Student: The target is glucuronosyl-N-acetylgalactosaminyl-proteoglycan 4-beta-N-acetylgalactosaminyltransferase from Cytophagales.

Target sequence: MIIPVPVVSVICLCYNHERFLAEALDSVLAQTYPNIEIIILDDASTDNSVAIIQEYCRRFPHLQFIQNSSNLGSCRAFNRAFKQSTGKYIIDFATDDVLLPNRITEQVQCFADLPEDYGVVYTNAILINEASQPIRPFYQILPNGKRYLEPVSGWIYEFLVRKYFISTPTMLIKRTVLEKLNGYNEELVYEDFDFWVRSSRYFQYYFLDKILTKRRLHPQQQSRQLYKKQDKQLASTVLVCQTALQLNRTTQENAALTFRVKYEFRKAVSTCNFKEALALAQLLQQLQSLNGVYKLAAILIQWQQKLF

Starting binder: MNYLQARLLRKLLGDDFKAVPARDGDDLFYLTKEQVEYLIDYFGSDYVDYWKDGDYYYVQINKDDDEILELLF

In silico complex, binder last:
Amino acid sequence: MIIPVPVVSVICLCYNHERFLAEALDSVLAQTYPNIEIIILDDASTDNSVAIIQEYCRRFPHLQFIQNSSNLGSCRAFNRAFKQSTGKYIIDFATDDVLLPNRITEQVQCFADLPEDYGVVYTNAILINEASQPIRPFYQILPNGKRYLEPVSGWIYEFLVRKYFISTPTMLIKRTVLEKLNGYNEELVYEDFDFWVRSSRYFQYYFLDKILTKRRLHPQQQSRQLYKKQDKQLASTVLVCQTALQLNRTTQENAALTFRVKYEFRKAVSTCNFKEALALAQLLQQLQSLNGVYKLAAILIQWQQKLF
Amino acid sequence: MNYLQARLLRKLLGDDFKAVPARDGDDLFYLTKEQVEYLIDYFGSDYVDYWKDGDYYYVQINKDDDEILELLF
Repeated sequence: MIIPVPVVSVICLCYNHERFLAEALDSVLAQTYPNIEIIILDDASTDNSVAIIQEYCRRFPHLQFIQNSSNLGSCRAFNRAFKQSTGKYIIDFATDDVLLPNRITEQVQCFADLPEDYGVVYTNAILINEASQPIRPFYQILPNGKRYLEPVSGWIYEFLVRKYFISTPTMLIKRTVLEKLNGYNEELVYEDFDFWVRSSRYFQYYFLDKILTKRRLHPQQQSRQLYKKQDKQLASTVLVCQTALQLNRTTQENAALTFRVKYEFRKAVSTCNFKEALALAQLLQQLQSLNGVYKLAAILIQWQQKLF
Repeated sequence: MNYLQARLLRKLLGDDFKAVPARDGDDLFYLTKEQVEYLIDYFGSDYVDYWKDGDYYYVQINKDDDEILELLF
């Protein structure tokens, strides 16, 4: 008896990807897996992206297209497309990346061999430049024989709270995970840290040690200008750290969160995001870890905020 | 983005360098050959990984935040 091949929904999120979009869509169309639902969402692009998508829809009438009238951001855009999807498995696919031909086949087969409480299969990736040429694997071996980022399988919550180690584009997600969480948190400007924190309390993650995705890098000029965009991301990160505090159960999980919050506090101070720095200091206090240099810094910031 | 590494690199190299914003992993910098050679001399070759991309290099610096803070002060 042959079991039906489960539907996989590839949610293609596009915002000003005219240079890369055709390659991305071709990579989805070239998958060896036979049962794919393709939903393309344009988040109010201002370049030639929409025209490219419309030509693909003319050539391939089974493609679904959702066009936002204004830029909603990745969390809301994903959730809108997800609500129209029917697949047992979901891929959140940015249209500046490229899928390798066997990605979906390999990840679905991997799920077939896993216990039911596994919700996410993630993989290695190859980083590519703007010309689609390979740079390096995402997970690489350092000269000392160790990986700088160590992928983890199983109940990953503690490790993830401490340090990011998942390449977001590589995830194949069970629909039931997203249904349990009611999708991505739309209060946030990025999706992944919150998704990992919330989902890993209910579901296990599996690392499939294969390169199945090409992840594109876009260099930016002069590093000093990068700090101006961190304000909104940092505010979102504070909210996720507050969620993690509520989800923590053990002293080791609290230690992991303490490590993360100290890092984020130093980031907030260095970028003059003092509202976020004080919120992070309050988290350290709740973790009974606001001491030494961190306590002094928080006091000085508090005095500065009262005077100005 | 690892803003501590970026701050140290701004101190070491001035403002004339590019970076790849961190999304879900380690920060990378996008540097000239001369800048890479300077960083190898400064950090030691075991702490600087790089990959050629035309006239530039993608560069990873293998130092944690506490080590970077010591170098800033």

Tutor: All structures and outcomes here are computed rather than measured, with each effect read from a comparison of modelled interfaces.

Student: Would Y3E+Y30W in the binder tighten or loosen its predicted grip on the target?

Tutor: Loosen it. Y3, in the binder's first helix, lies against target Y227, R266, K267 and S270 and hydrogen-bonds to the backbone of Y263 and K267. Y30, in its second strand, rests on target P219. Glutamate may lack the necessary surface and tryptophan may be too bulky, but the variant has no reliable placement to check. The starting design remains the incumbent.

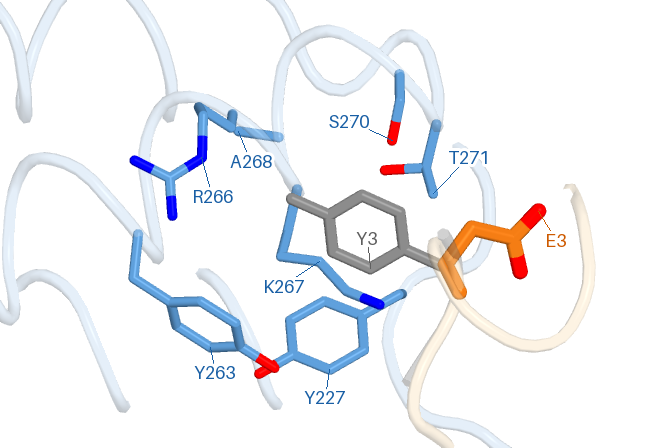
Y3E beside target Y227, Y263, R266, K267 and S270, with the old side chain gray, the new one orange and target residues blue. In every panel, a dashed line is a polar contact in that particular model; only those that persist from model to model count as bonds in the text.

Student: Classify the predicted effect of Y3F+Y30R on binding as increased, decreased or unchanged.

Tutor: Decreased. Phenylalanine keeps the ring at position 3 but lacks the hydroxyl, while arginine replaces the ring against target P219 with a flexible, charged chain. Either could matter, and the model finds no convincing pose to distinguish them.

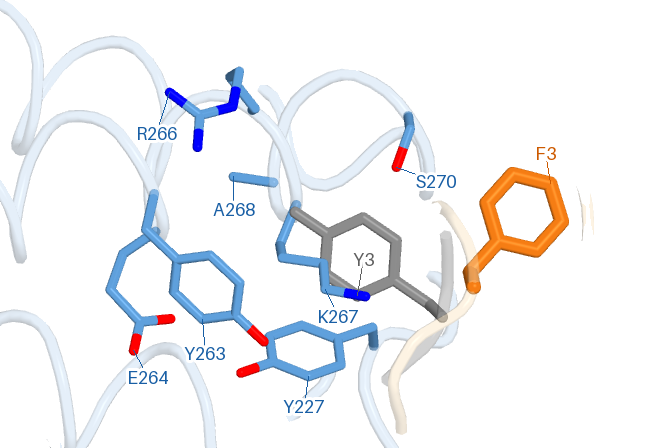
Y3F with target Y227, Y263, R266, K267 and S270.

Student: How is Y3F+R23E expected to alter the interaction?

Tutor: It is diminished. Binder R23, in the first strand, sits near the like charge of target R215, so glutamate might seem helpful. Any benefit could be masked by Y3F, however, and the new contacts are too uncertain to read.

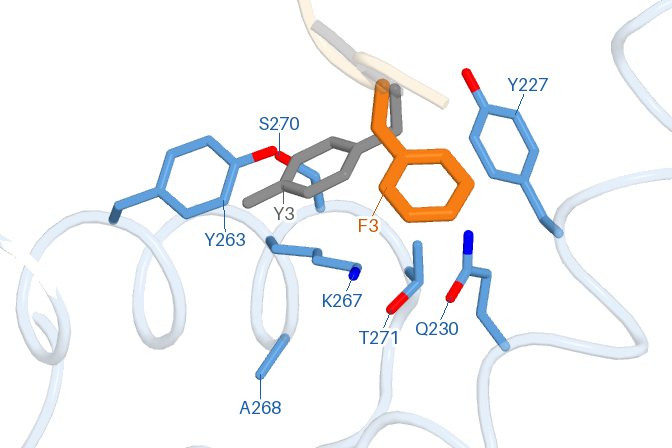
Y3F overlaid on the incumbent's pose, near target Y227, Y263, K267 and S270.

Student: Does Y3F+A19I weaken predicted binding?

Tutor: Yes, it does, again without a trustworthy pose. A19, in the binder's first strand, makes a backbone hydrogen bond to target Q220, which isoleucine could in principle keep. Every variant so far removes the hydroxyl of Y3, making it a suspect, though never in isolation. The incumbent stands.

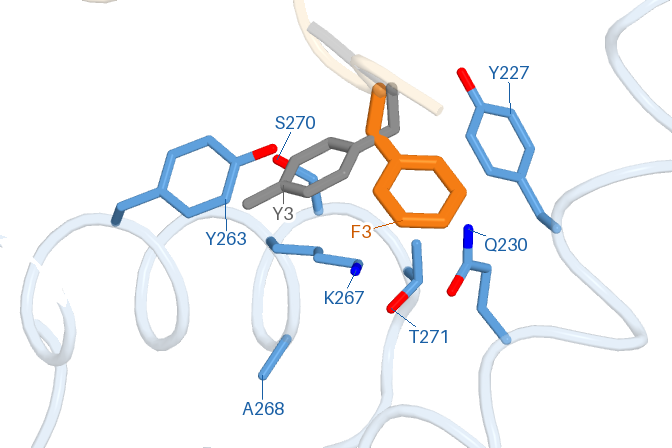
Y3F superimposed on the incumbent's pose, among target Y227, Y263, K267 and S270.

Student: Label D24L as a predicted gain, loss or neutral change.

Tutor: Gain. This binder loop residue gives up a salt bridge with target R215 and settles against target Y164, suggesting that nonpolar packing serves better here. Elsewhere, binder R10 gains a hydrogen bond to target Y227, and binder F17 and A19 meet target Q222. The contacts of binder Y3 with target Y227 and binder F17 with target S223 disappear. D24L becomes the incumbent.

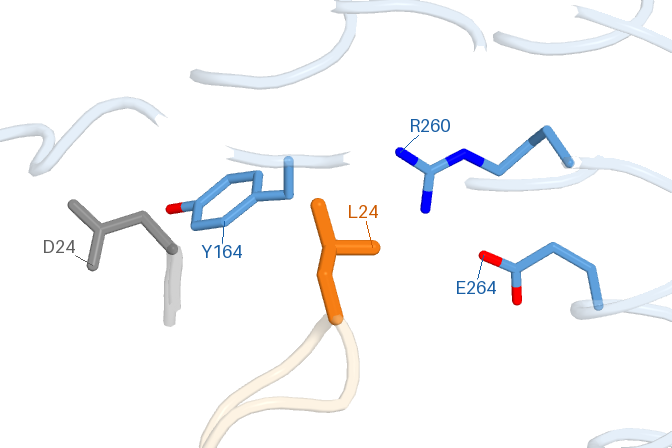
D24L with target Y164, R260 and E264, the old binder laid onto the new pose.

Student: Would R23G tighten or loosen the modelled grip?

Tutor: Tighten it. In the incumbent, R23 lies against target Y190 and Q233 and forms a salt bridge with D192, whereas glycine only grazes target F138 and R215. The pose shifts: binder K18 engages target Q220 and S223, binder F17 trades target Q222 for L226, and binder R10 loses its hydrogen bond. The local contacts do not explain the improvement, but removing a long side chain may let the binder seat itself better. R23G is carried forward.

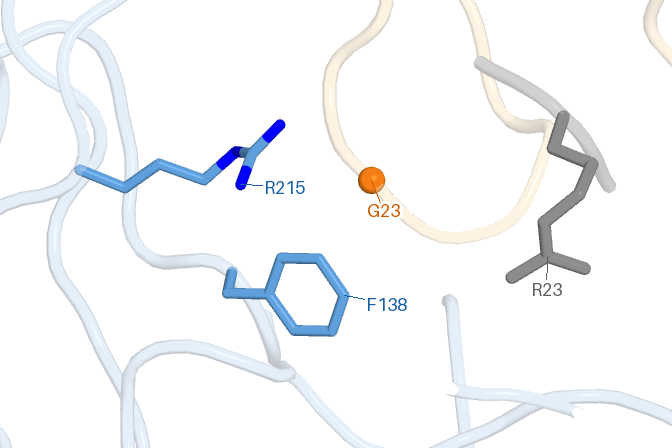
R23G near target F138 and R215, the old binder laid onto the new pose.

Student: Is computed binding increased, decreased or unchanged with F17M?

Tutor: Decreased. The ring of F17, in a binder loop, rests on target L226, while methionine only brushes target R224. Binder K18 also loses its hydrogen bond to target Q220. A flexible chain seems a poor replacement for the ring in this pose, so F17 stays.

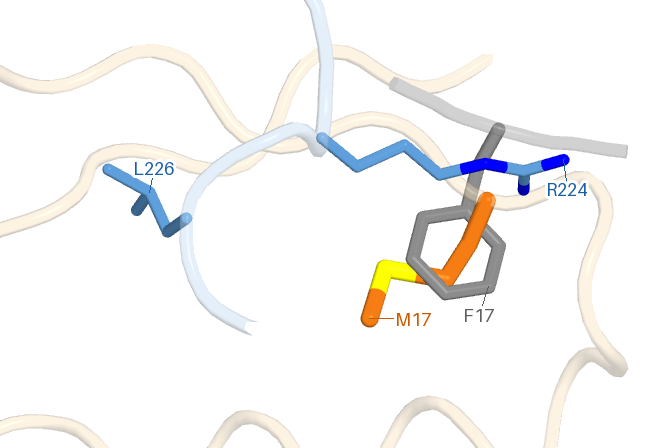
F17M beside target R224 and L226.

Student: State how D26F alters the predicted interaction.

Tutor: It is greatly diminished. D26, in the binder's second strand, lies against target Y148. Pairing two rings might sound attractive, but the variant has no dependable pose. The site may need something small or negatively charged, and D26 is retained.

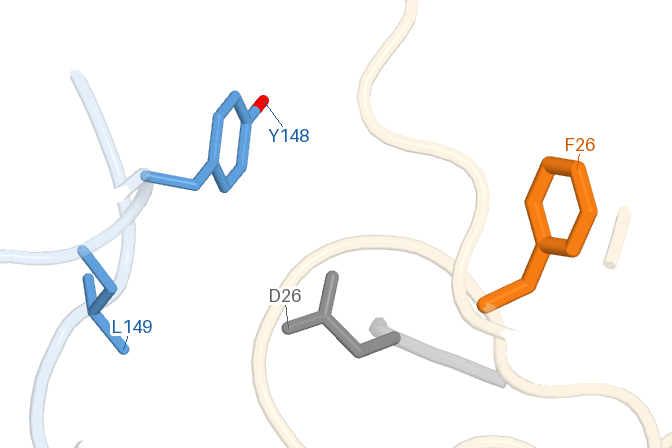
D26F beside target Y148 and L149.

Student: Is Y30E expected to weaken binding?

Tutor: Yes, severely, and the model cannot place the binder with confidence. Aromatic rings pack well against proline, so glutamate probably forfeits the fit of binder Y30 on target P219. This single substitution gives clearer evidence for keeping Y30 than the earlier pairs do.

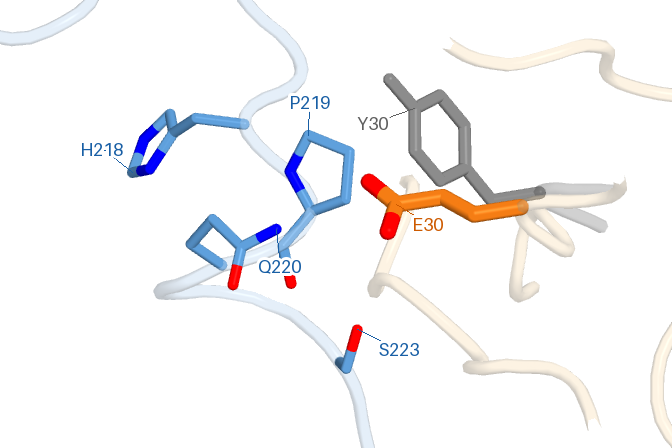
Y30E overlaid on the incumbent's pose, near target H218, P219, Q220 and S223.

Student: Is R7M+Y58F a gain, a loss or neutral in the predictions?

Tutor: A gain. In the binder's first helix, R7 hardly reaches target Y227 and S270, while methionine packs against S270. In the fourth strand, F58 keeps target I135, L217 and P219 and adds N129, but gives up tyrosine's hydrogen bond to the L217 backbone.

Farther away, binder L24 gains target Y190 and F193, and binder D49 hydrogen-bonds to target Q140. Binder Y3 loses target S270, and binder K18 loses its bond to target Q220. Better nonpolar packing may explain the result, though the credit cannot be divided. Both substitutions enter the incumbent.

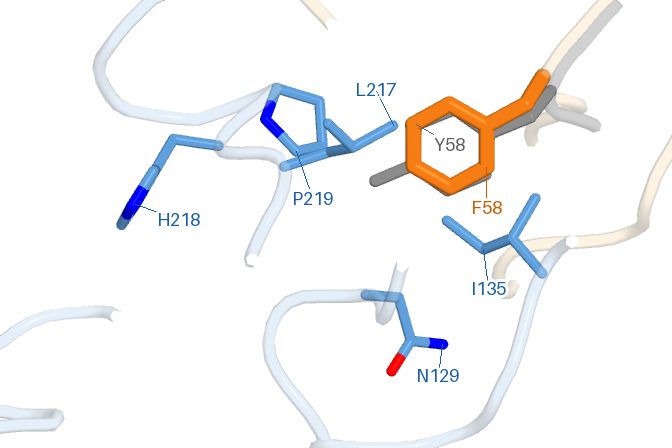
Y58F among target N129, I135, L217 and P219.

Student: Would A19V tighten or loosen the predicted hold?

Tutor: Neither, likely. Binder A19 now makes its backbone hydrogen bond with target R224, and valine preserves it. Its contact with target L226 goes, as does that of binder V20 with target L217. The backbone seems to do the main work here, so the incumbent keeps alanine.

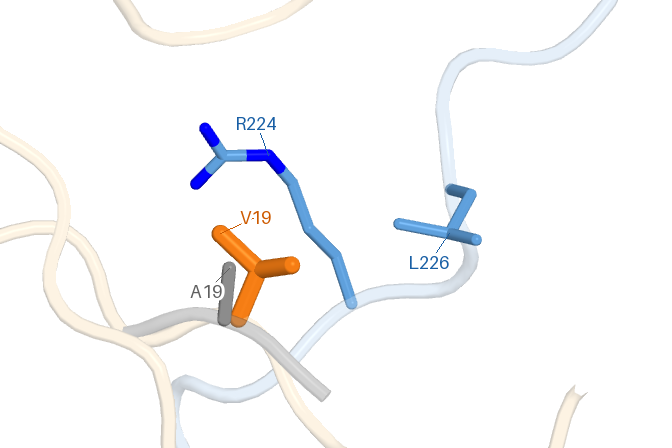
A19V beside target R224 and L226.

Student: Classify the modelled effect of Y3F+F58Y on binding.

Tutor: Sharply decreased. F3 still touches target Y263 and K267 but loses both the packing and the hydrogen bond that Y3 makes with R266. Y58 recovers its bond to the target L217 backbone and loses N129. Binder L24 also parts from target Y190 and F193, and binder D49 from target Q140. Suspicion again falls on the missing hydroxyl at position 3, although this is another pair. Neither substitution is kept.

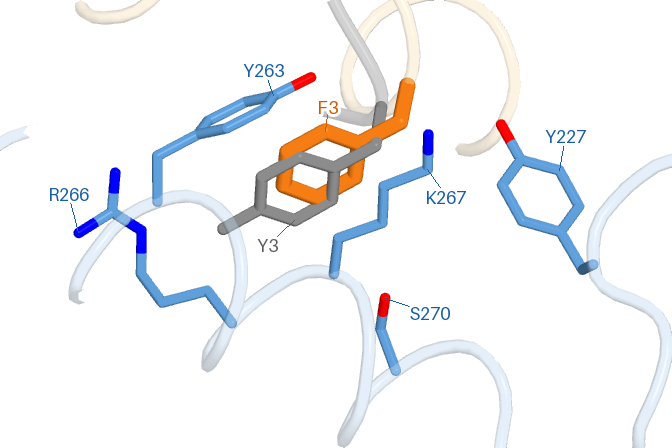
Y3F with target Y227, Y263, R266, K267 and S270.

Student: What is G25E+D49Q predicted to do to the interaction?

Tutor: Enhance it. G25, in the binder loop, scarcely touches target Y164. Glutamate reaches across target Y164 and Y263 and forms a salt bridge with R260, despite the like charge of E264 nearby. In the binder's third strand, Q49 exchanges aspartate's hydrogen bond to target Q140 for packing against P143.

Binder K18 regains its bond to target Q220, while binder L24 loses target F193 and binder F58 loses target N129. The salt bridge is a plausible contributor, but neither substitution is isolated. This variant becomes the incumbent.

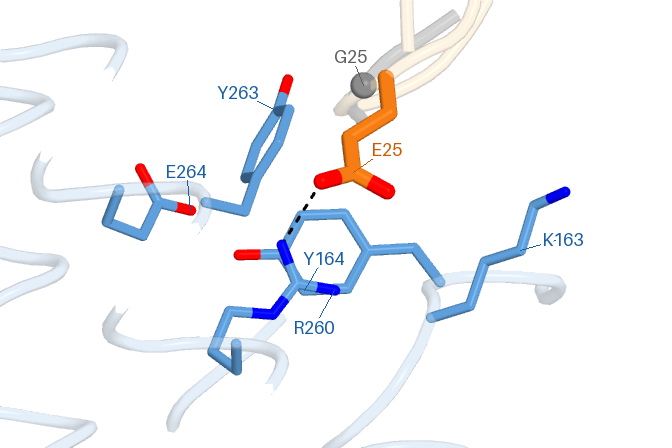
G25E among target Y164, R260, Y263 and E264.

Student: Does F58Y weaken computed binding?

Tutor: No, binding looks unaffected. Both rings cover target I135, L217 and P219, and tyrosine's added hydrogen bond to the L217 backbone brings no evident benefit. The incumbent keeps F58. This suggests that R7M drives the gain in R7M+Y58F and Y3F the loss in Y3F+F58Y, although the surrounding sequence differs.

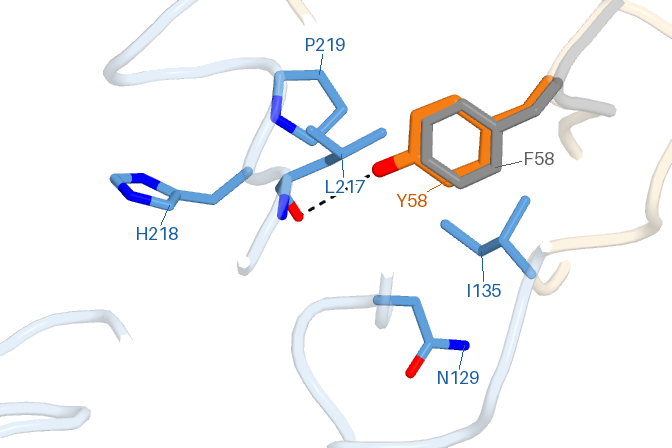
F58Y among target N129, I135, L217 and P219.

Student: Which design is best overall?

Tutor: The incumbent with R7M+R23G+D24L+G25E+D49Q+Y58F. It is predicted to bind far better than the starting design, with a confidently modelled interface.

Its sequence is: MNYLQAMLLRKLLGDDFKAVPAGLEDDLFYLTKEQVEYLIDYFGSDYVQYWKDGDYYFVQINKDDDEILELLF

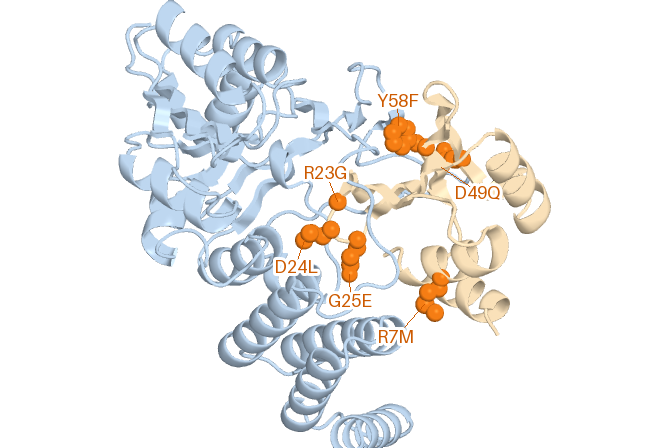
The final complex, with the target pale blue, the binder pale orange and side chains that differ from the start shown as orange spheres.

Student: What does this target want from a binder?

Tutor: The predictions favor tyrosine at binder position 3 against target Y263, R266 and K267, probably helped by methionine at 7 against target S270. They favor tyrosine at 30 on target P219, and either phenylalanine or tyrosine at 58 over target I135, L217 and P219. Position 19 supplies a backbone hydrogen bond and accepts alanine or valine.

Around the binder loop, they favor glycine at 23 and leucine at 24, which ends up against target Y164, Y190, D192 and W196. Glutamate at 25 reaches target R260, though its support comes only alongside glutamine at 49. Aspartate at 26 makes a salt bridge with target R136 and a hydrogen bond to Y148 in the final model.

The predictions argue against F17M, D26F, Y30E and probably any replacement of Y3 that drops its hydroxyl. They also caution against preserving every salt bridge, since the substitutions at 23 and 24 each give one up and improve modelled binding.